# Mutating a nanobody against a DUF2442 domain-containing protein

The target was a DUF2442 domain-containing protein from Cyanobacteriota.

Target sequence: MKPERIVSAKAIDDNTLIVKFANLAIKKYNISKLLENPMFAMLSNPGFFRNFKIEPGGYALVWNEDIDISEYELWQNGVSCTDEEIEEYIESIHHSFGGEHDRARII

Starting nanobody, numbered sequentially along the chain: QVQLQESGGGLVQPGGSLRLSCAASGSIFRISAMGWYRQAPGKQRELVAAIYGTRYPEYADSVKGRFTISRDNAKNTVYLQMNSLKPEDTAVYYCTALSNEDNTQYWGQGTQVTVSS

Backbone model:
């Protein structure tokens, strides 16, 4: 069982991710503190920030070869969502017309 | 803090149906999601179905159209209606609940479902 692996994620504004984990938890993660590190400076561009992939197996969100955020960081430093935020996120996943984004959801 | 009590497993022929139930008790007012995982011998535990509130079910692709999850919040009970059962559905089925307060995932003891002729 890998209850803290990433199964889906979305940028909900220009600096905040909402992340769903294999144990059903949904957390928010704000990147503002990461932006203090020059290594993450490109994430300050909203278009770049929104353009990420989930690493196979759910171990990280990946923007490029140099910029990723691990599932551990998202779990450890993410914060709880309100019920309304959870419902909005879950509803947004179910309204995807290009297929379900989390159809590759595992275990 | 949260206790989960499962029922409804058993032996059934291919094409048959079973209904699993799982009642939650204890510190239940902050449960944001409930659901079912299953584990077959030698395989990893996998999500079968989950429900956020009473309106937002999610299903593994392998069970869509055959299984239906529902939740009765007044009873703090989640149900899994399993129809058109296949031998590959044979597994121990575990109820789970997620507390939104501390993001702790709670597990039931498991109930065996065996689909065999």
């Amino acid at each position: 069982m890998k209850p803290e692996r990433i199964v889906s994620a979305k940028a909900i504004d220009d600096n905040t991710l909402i992340v769903k984990f294999a144990n059903l938890a949904i957390k928010k993660y704000n990147i503002s503190k990461l932006l203090e590190n020059p290594m993450f400076a490109m994430l300050s561009n909203p278009g770049f920030f929104r353009n990420f992939k989930i690493e196979p197996g759910g171990y990280a969100l990946v923007w490029n070869e140099d910029i990723d955020i691990s599932e551990y960081e998202l779990w450890q430093n993410g914060v709880s969502c309100t019920d309304e935020e959870i419902e909005e996120y879950i509803e947004s996943i179910h309204h995807s017309f290009g297929g379900e984004h989390d159809r590759a959801r595992i275990i | 803090q949260v206790q989960l009590q499962e029922s409804g497993g058993g032996l059934v022929q291919p094409g048959g149906s079973l209904r699993l139930s799982c009642a939650a008790s204890g510190s239940i007012f902050r449960i944001s999601a409930m659901g079912w995982y299953r584990q077959a011998p030698g395989k990893q535990r996998e999500l079968v179905a989950a429900i956020y509130g009473t309106r937002y079910p999610e299903y593994a692709d392998s069970v869509k159209g055959r299984f239906t999850i529902s939740r009765d919040n007044a009873k703090n009970t989640v149900y899994l209606q399993m129809n058109s059962l296949k031998p590959e559905d044979t597994a121990v089925y575990y109820c789970t609940a997620l507390s939104n307060e501390d993001n702790t995932q709670y597990w039931g003891q498991g109930t065996q479902v065996t689909v065999s002729s």

All structures and outcomes here were computed predictions, and none was measured.

## Trial 1: L98F

The first mutation, L98F, enlarged a CDR3 leucine that lay against target residues L24 and A25. Relative to the starting design, predicted affinity was raised. The phenylalanine kept both contacts and also reached the target's W75. Covering more of this nonpolar patch probably outweighed the loss of a hydrogen bond from binder Y52 to the target's L24 backbone. This variant became the running best.

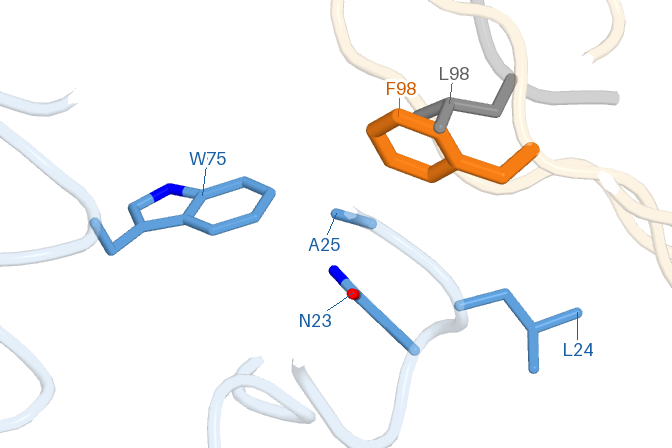
L98F is shown with the old side chain in gray, the new one in orange, and target residues N23, L24, A25 and W75 in blue. These views use one predicted model apiece and draw its polar contacts as dashes; the text goes by what most predictions agree on, which may be fewer bonds.

## Trial 2: Y56I and N103D

Y56I replaced a CDR2 tyrosine that touched target I90 and hydrogen-bonded to E91, while N103D replaced a CDR3 asparagine that hydrogen-bonded to target K27 and touched W75. With both made, the nanobody was predicted to bind better. In a shifted pose, the isoleucine rested on target E87, I90 and E91, and the aspartate formed a salt bridge with K27. New hydrogen bonds joined binder Y52 to target K20 and the binder's T54 backbone to target E87. Either charge pairing or a better fit to the helix could have helped. Both mutations were kept.

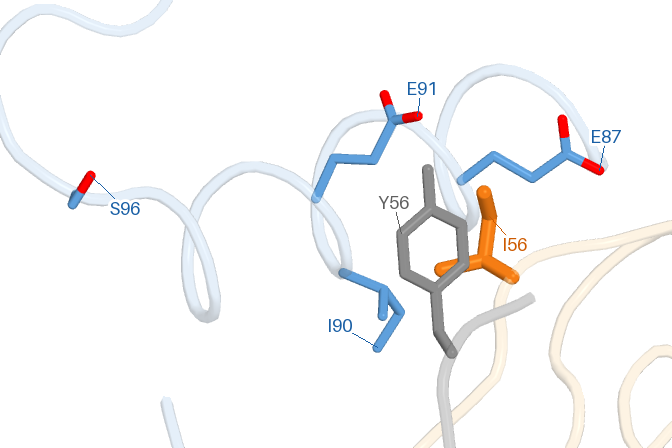
Y56I is shown with target E87, I90, E91 and S96.

## Trial 3: T54I and I56Y

T54I removed a CDR2 threonine that hydrogen-bonded to target E87 through both backbone and side chain, and I56Y restored tyrosine against target E87, I90 and E91. Bearing these substitutions, the nanobody was expected to bind less strongly. The tyrosine regained its bond to E91, but the new isoleucine found no lasting partner, the pose moved, and binder R55 lost its salt bridge to E87. The weakened polar network around that glutamate was a plausible cause. Neither mutation was kept.

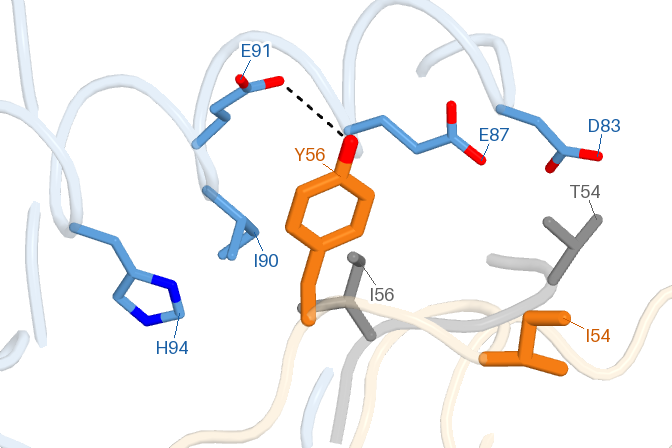
T54I and I56Y are shown with target D83, E87, I90, E91 and H94.

## Trial 4: S32H

S32H enlarged a CDR1 serine that only grazed target I86. Against the running best, the variant lost on predicted affinity and was dropped. The histidine made no stable contact, and the backbone bond from binder T54 to target E87 disappeared. The ring may have disturbed the neighboring loop while offering nothing in return.

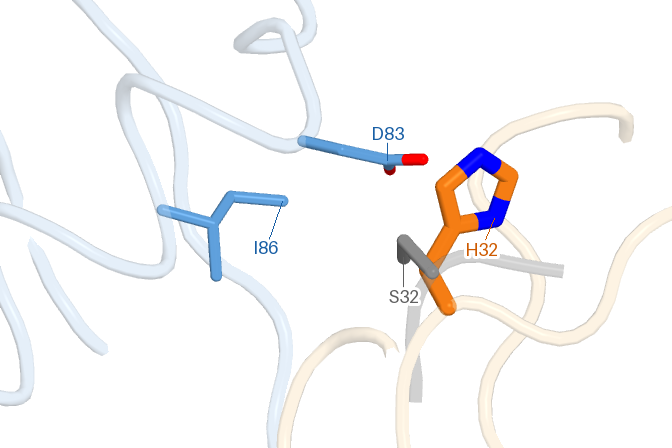
S32H is shown with target D83 and I86.

## Trial 5: A50H and F98L

A50H changed a CDR2 alanine resting on target L24, and F98L removed the ring spanning target N23, L24, A25 and W75. The variant showed a large loss of predicted affinity and was discarded. The nanobody could not be placed reliably on the target, so no new contacts could be assigned. Histidine may have been too bulky beside L24, but this trial alone could not divide the blame.

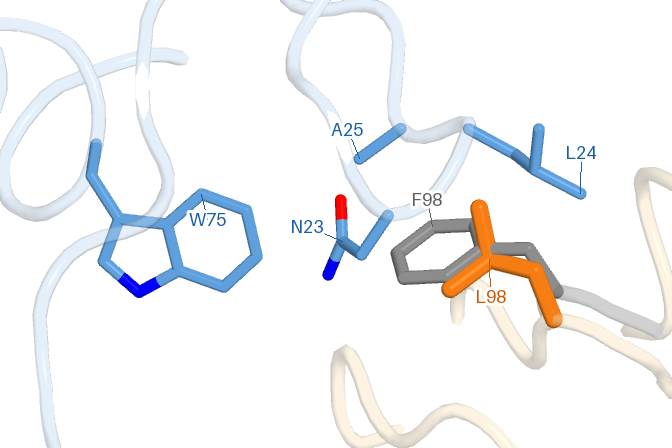
F98L is shown with target N23, L24, A25 and W75.

## Trial 6: R55P and D103R

R55P replaced a CDR2 arginine salt-bridged to target E87 and E91, and D103R reversed the charge paired with target K27. The predicted effect was weaker binding, and both were set aside. Proline had no steady hold on the target. The new arginine touched target W75 and hydrogen-bonded to its backbone, but brought a positive charge near K27. Both sites thus lost charge complementarity, and either could have explained the decline.

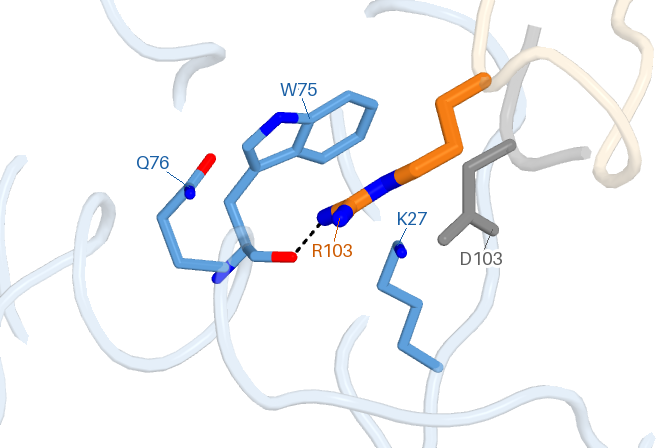
D103R is shown with target K27, W75 and Q76.

## Trial 7: R30T and I56V

R30T altered a CDR1 arginine with no regular target partner, while I56V shortened the side chain lying on target E87, I90 and E91. Relative to the running best, computed affinity was lowered, so neither was kept. Valine touched target I86 in place of E91. Binder A50 came away from target L24, and the bonds from binder Y52 and the T54 backbone were lost. The smaller side chain may have seated CDR2 less well, although removing a positive charge near an acidic target could also have mattered.

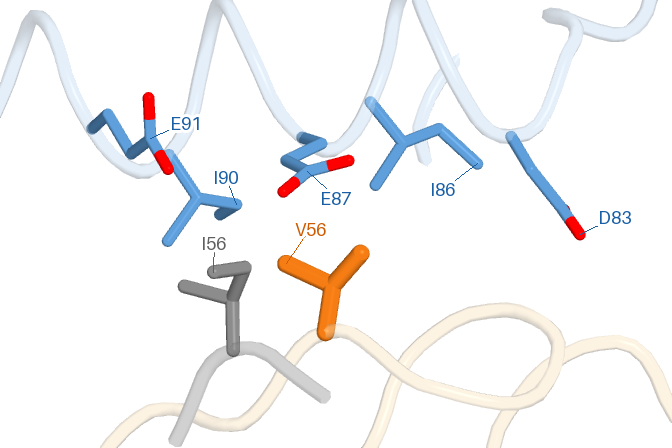
I56V is shown with target D83, I86, E87, I90 and E91.

## Trial 8: F98L

F98L, now made alone, removed the ring that contacted target N23, L24, A25 and W75. With this reversion, the nanobody was predicted to bind worse, and phenylalanine stayed. Leucine reached only L24 and A25, the pose shifted, and binder N100 left target S80. This supported the value of a ring reaching W75. Because the loss was smaller than in trial 5, it also suggested that A50H had done harm there.

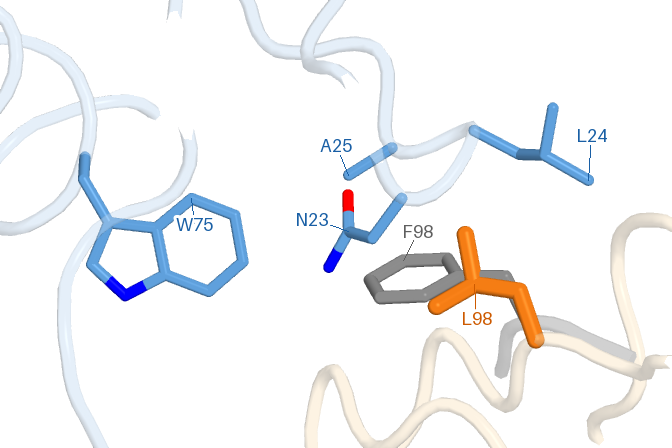
F98L is shown beside target N23, L24, A25 and W75.

## Trial 9: E58L and F98M

E58L replaced a CDR2 glutamate that formed a salt bridge with target K20 and touched H94, and F98M put a flexible chain in place of the ring beside target W75. Bearing both, the nanobody bound less strongly in the model and was not carried forward. In an altered pose, leucine lay against target K20 and I90, while methionine covered N23, L24 and A25 but missed W75. The nonpolar replacements apparently could not make up for a charge pair and an aromatic contact.

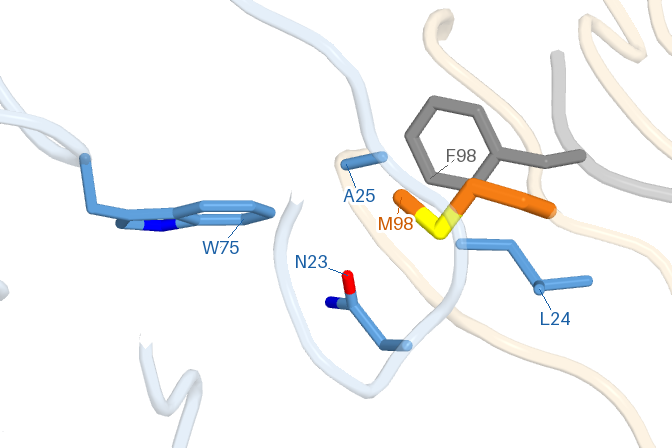
F98M is shown with target N23, L24, A25 and W75.

## Trial 10: N100H and D103N

N100H changed a CDR3 asparagine lying against target S80, and D103N neutralized the partner of target K27. Against the running best, this variant lost on modelled affinity and was rejected. Histidine still touched S80 and the new asparagine still touched target W75, but the salt bridge to K27 became a neutral hydrogen bond. That pointed to a benefit from negative charge at binder position 103, without excluding a cost from the histidine.

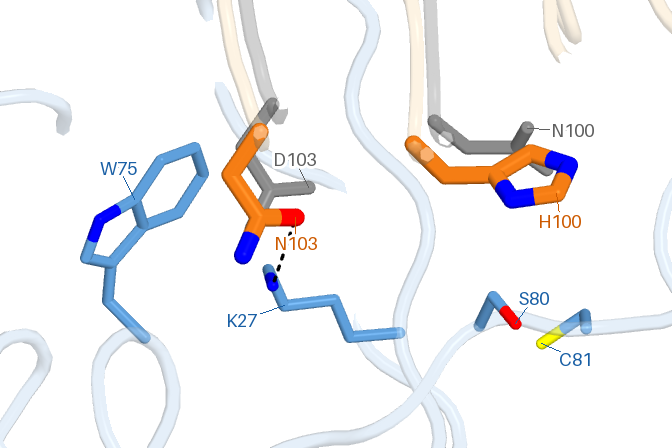
N100H and D103N are shown with target K27, W75, S80 and C81.

## Trial 11: I56F and F98Q

I56F put a ring where isoleucine met target E87, I90 and E91, while F98Q put an amide where phenylalanine met target N23, L24, A25 and W75. The result was a loss of predicted affinity, and neither was retained. The new ring had the same partners as isoleucine, but glutamine kept only L24 and A25. Poorer coverage of that patch was a likely contributor, as was the loss of binder T54's backbone bond to target E87.

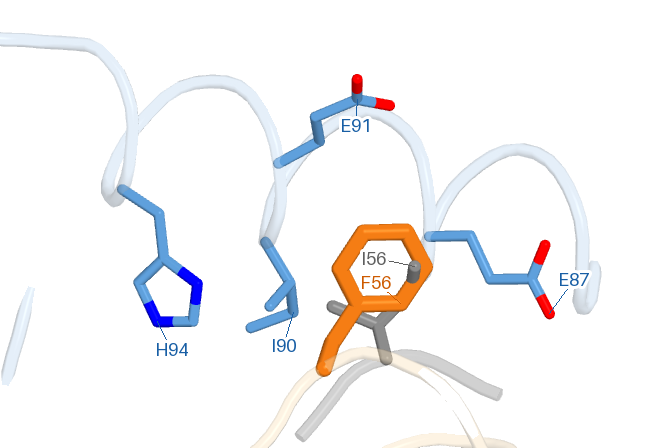
I56F is shown with target E87, I90, E91 and H94.

## Trial 12: S32N and Y52F

S32N lengthened the serine that brushed target I86. Y52F took the hydroxyl from a CDR2 tyrosine that hydrogen-bonded to target K20 and sat among K20, L24, I26, I86 and I90. The predicted effect was stronger binding, and the pair entered the running best. Asparagine formed a hydrogen bond with target D83, while phenylalanine preserved all the ring's packing partners. The gain could have come from the new bond, from a less polar ring in a largely hydrophobic pocket, or from both.

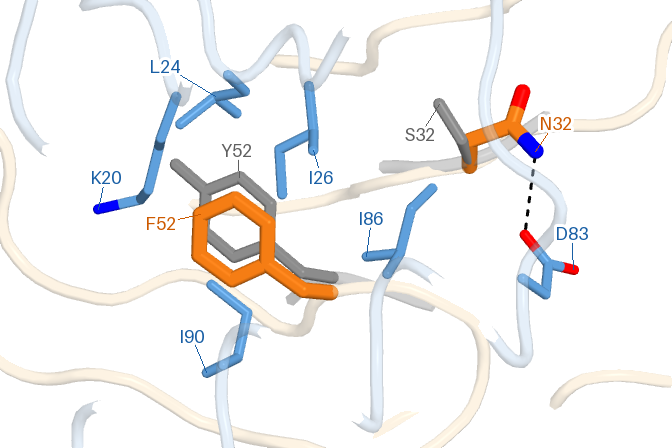
S32N and Y52F are shown with target K20, L24, I26, D83, I86 and I90.

## Trial 13: F52Y and I56Y

F52Y returned the hydroxyl to the ring in that pocket, and I56Y replaced the isoleucine on target E87, I90 and E91. Relative to the running best, predicted affinity was greatly lowered, and both were dropped. As the pose shifted, binder Y52 failed to reach target I86, and Y56 hydrogen-bonded to target E87 but left E91. Binder N32 and T54 lost their bonds to target D83 and E87. Together, the tyrosines seemed to dislodge the loops from their seat on the helix.

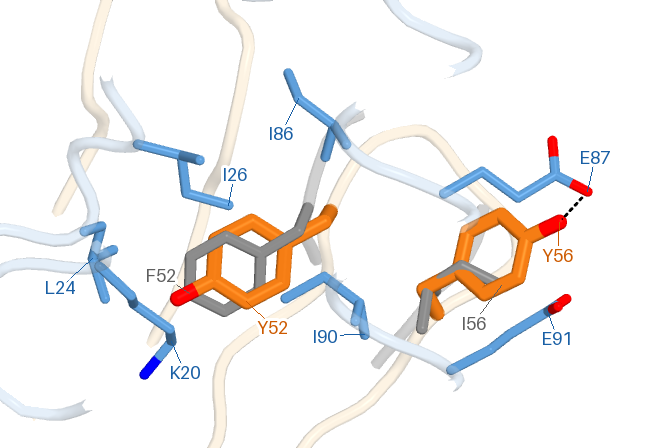
F52Y and I56Y are shown with target K20, L24, I26, I86, E87, I90 and E91.

## Trial 14: F52R

F52R introduced a positive charge where the ring had contacted target K20, L24, I26, I86 and I90. Once it was made, the nanobody was predicted to bind far worse, so it was not kept. Arginine hydrogen-bonded to the L24 backbone but packed only against I26. The pose changed, and binder N32, T54 and R55 each lost a polar link to the helix. A flexible cation was probably ill suited to a nonpolar pocket bordered by lysine.

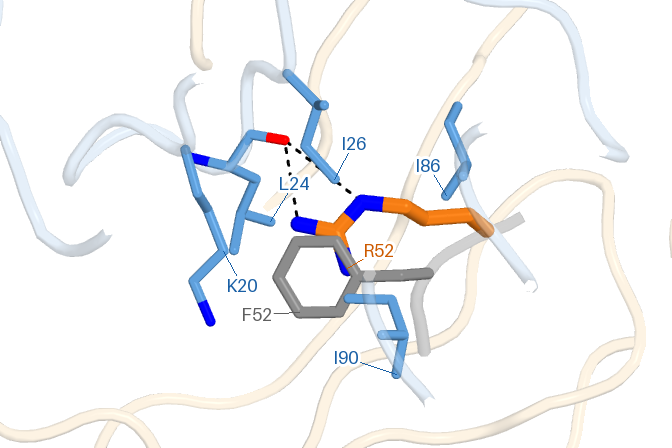
F52R is shown with target K20, L24, I26, I86 and I90.

## Trial 15: F52W

F52W enlarged the ring held among the same target residues. Bearing tryptophan, the nanobody was expected to bind much less strongly, and phenylalanine remained. The indole touched all the former partners, but binder T54 lost its hydrogen bonds to target E87, and binder R55 no longer lay against that glutamate. The pocket appeared to accept the larger ring only at the expense of the adjoining CDR2 contacts.

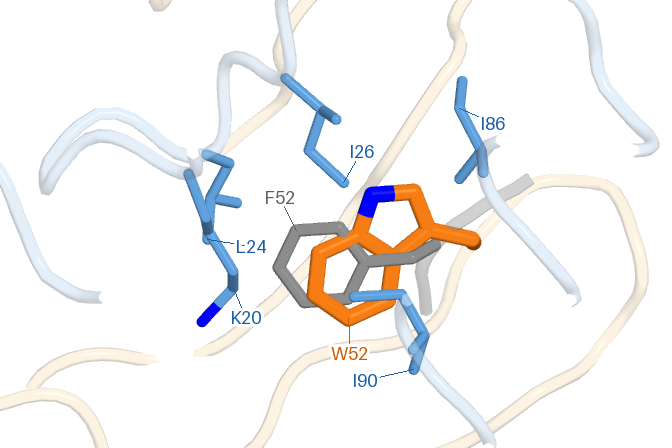
F52W is shown with target K20, L24, I26, I86 and I90.

## Trial 16: G53D and F98T

G53D added a side chain to a CDR2 glycine that skimmed target D83, I86 and E87, and F98T shrank the residue covering target N23, L24, A25 and W75. Against the running best, the variant lost heavily on predicted affinity and was discarded. In a displaced pose, aspartate sat near the like charge of D83, and threonine offered only a hydrogen bond to the N23 backbone. Binder N32 and T54 also lost their bonds. Repulsion and lost packing probably compounded each other.

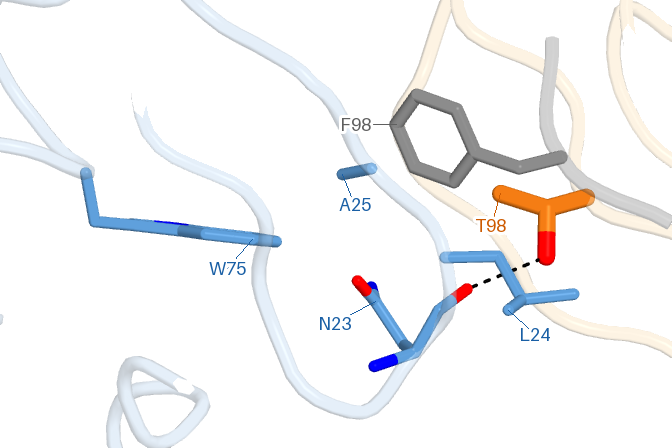
F98T is shown with target N23, L24, A25 and W75.

## Trial 17: G53K and T54N

G53K put a positive charge at the glycine near target D83, I86 and E87, while T54N replaced the threonine bonded to E87. A large loss of computed affinity followed, and neither was adopted. Lysine did form a salt bridge with D83, but the new asparagine merely touched E87. The pose moved, binder N32 lost D83, and binder F52 withdrew from target L24 and I26. The new charge pair apparently could not repay the disruption around it.

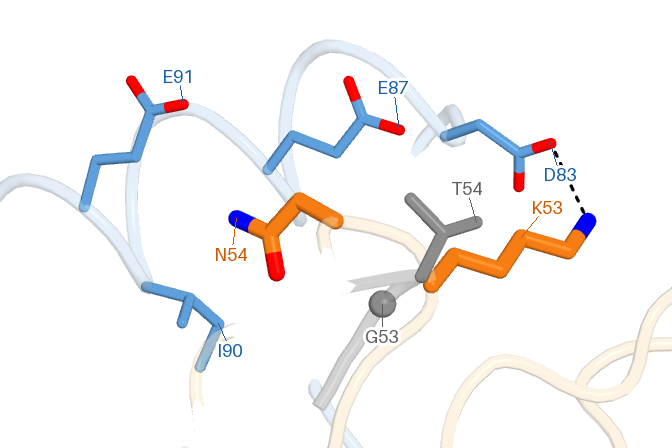
G53K and T54N are shown with target D83, E87, I90 and E91, with the old binder laid onto the new pose.

## Trial 18: N32Y

N32Y replaced the asparagine that hydrogen-bonded to target D83. The predicted effect was much weaker binding, and the mutation was rejected. Tyrosine leaned on target I86 without bonding to D83, and binder T54 lost its bonds to target E87. As with histidine earlier, a ring at this position seemed to unsettle CDR2.

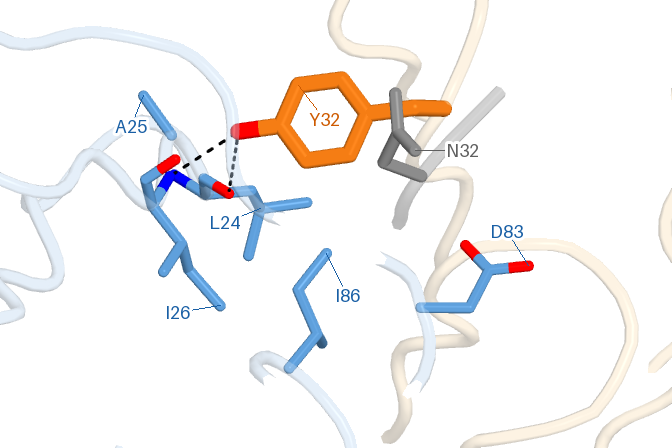
N32Y is shown with target L24, A25, I26, D83 and I86.

## The final design and what the target favored

The overall best design came from trial 12 and carried S32N, Y52F, Y56I, L98F and N103D. It was predicted to bind far better than the starting nanobody, with a confidently modelled interface.

Final sequence: QVQLQESGGGLVQPGGSLRLSCAASGSIFRINAMGWYRQAPGKQRELVAAIFGTRIPEYADSVKGRFTISRDNAKNTVYLQMNSLKPEDTAVYYCTAFSNEDDTQYWGQGTQVTVSS

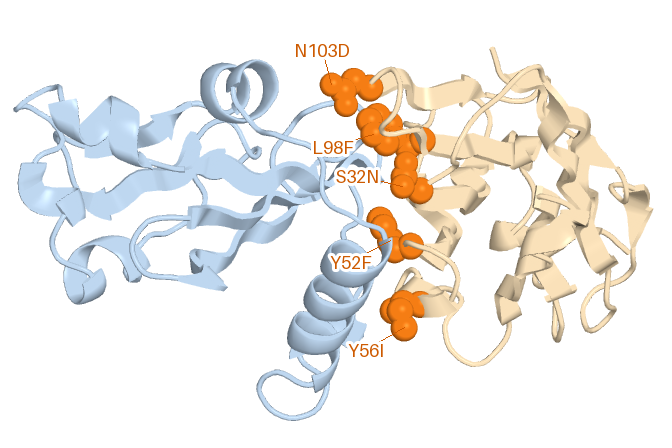
The final complex is shown with the target in pale blue, the binder in pale orange, and side chains that differ from the start as orange spheres.

The predictions favored an interface carried by phenylalanines at binder positions 52 and 98. F52 occupied the pocket formed by target K20, L24, I26, I86 and I90, where arginine and tryptophan each fared far worse. F98 stretched from target N23, L24 and A25 to W75, which none of its replacements was seen to reach.

Around these rings, the predictions favored complementary charges: binder D103 with target K27, binder E58 with target K20, and binder R55 with target E87 and E91. Compact polar side chains at binder positions 32 and 54, asparagine and threonine, bonded to target D83 and E87, while isoleucine at 56 lay along the same helix. Most of these preferences came from paired mutations and were therefore less certain.

The predictions argued against rings at binder position 32, like charges facing target K27 or D83, and probably added bulk at binder A50 or G53. They also favored leaving CDR2 undisturbed against target E87, since new contacts repeatedly failed to compensate when that attachment loosened.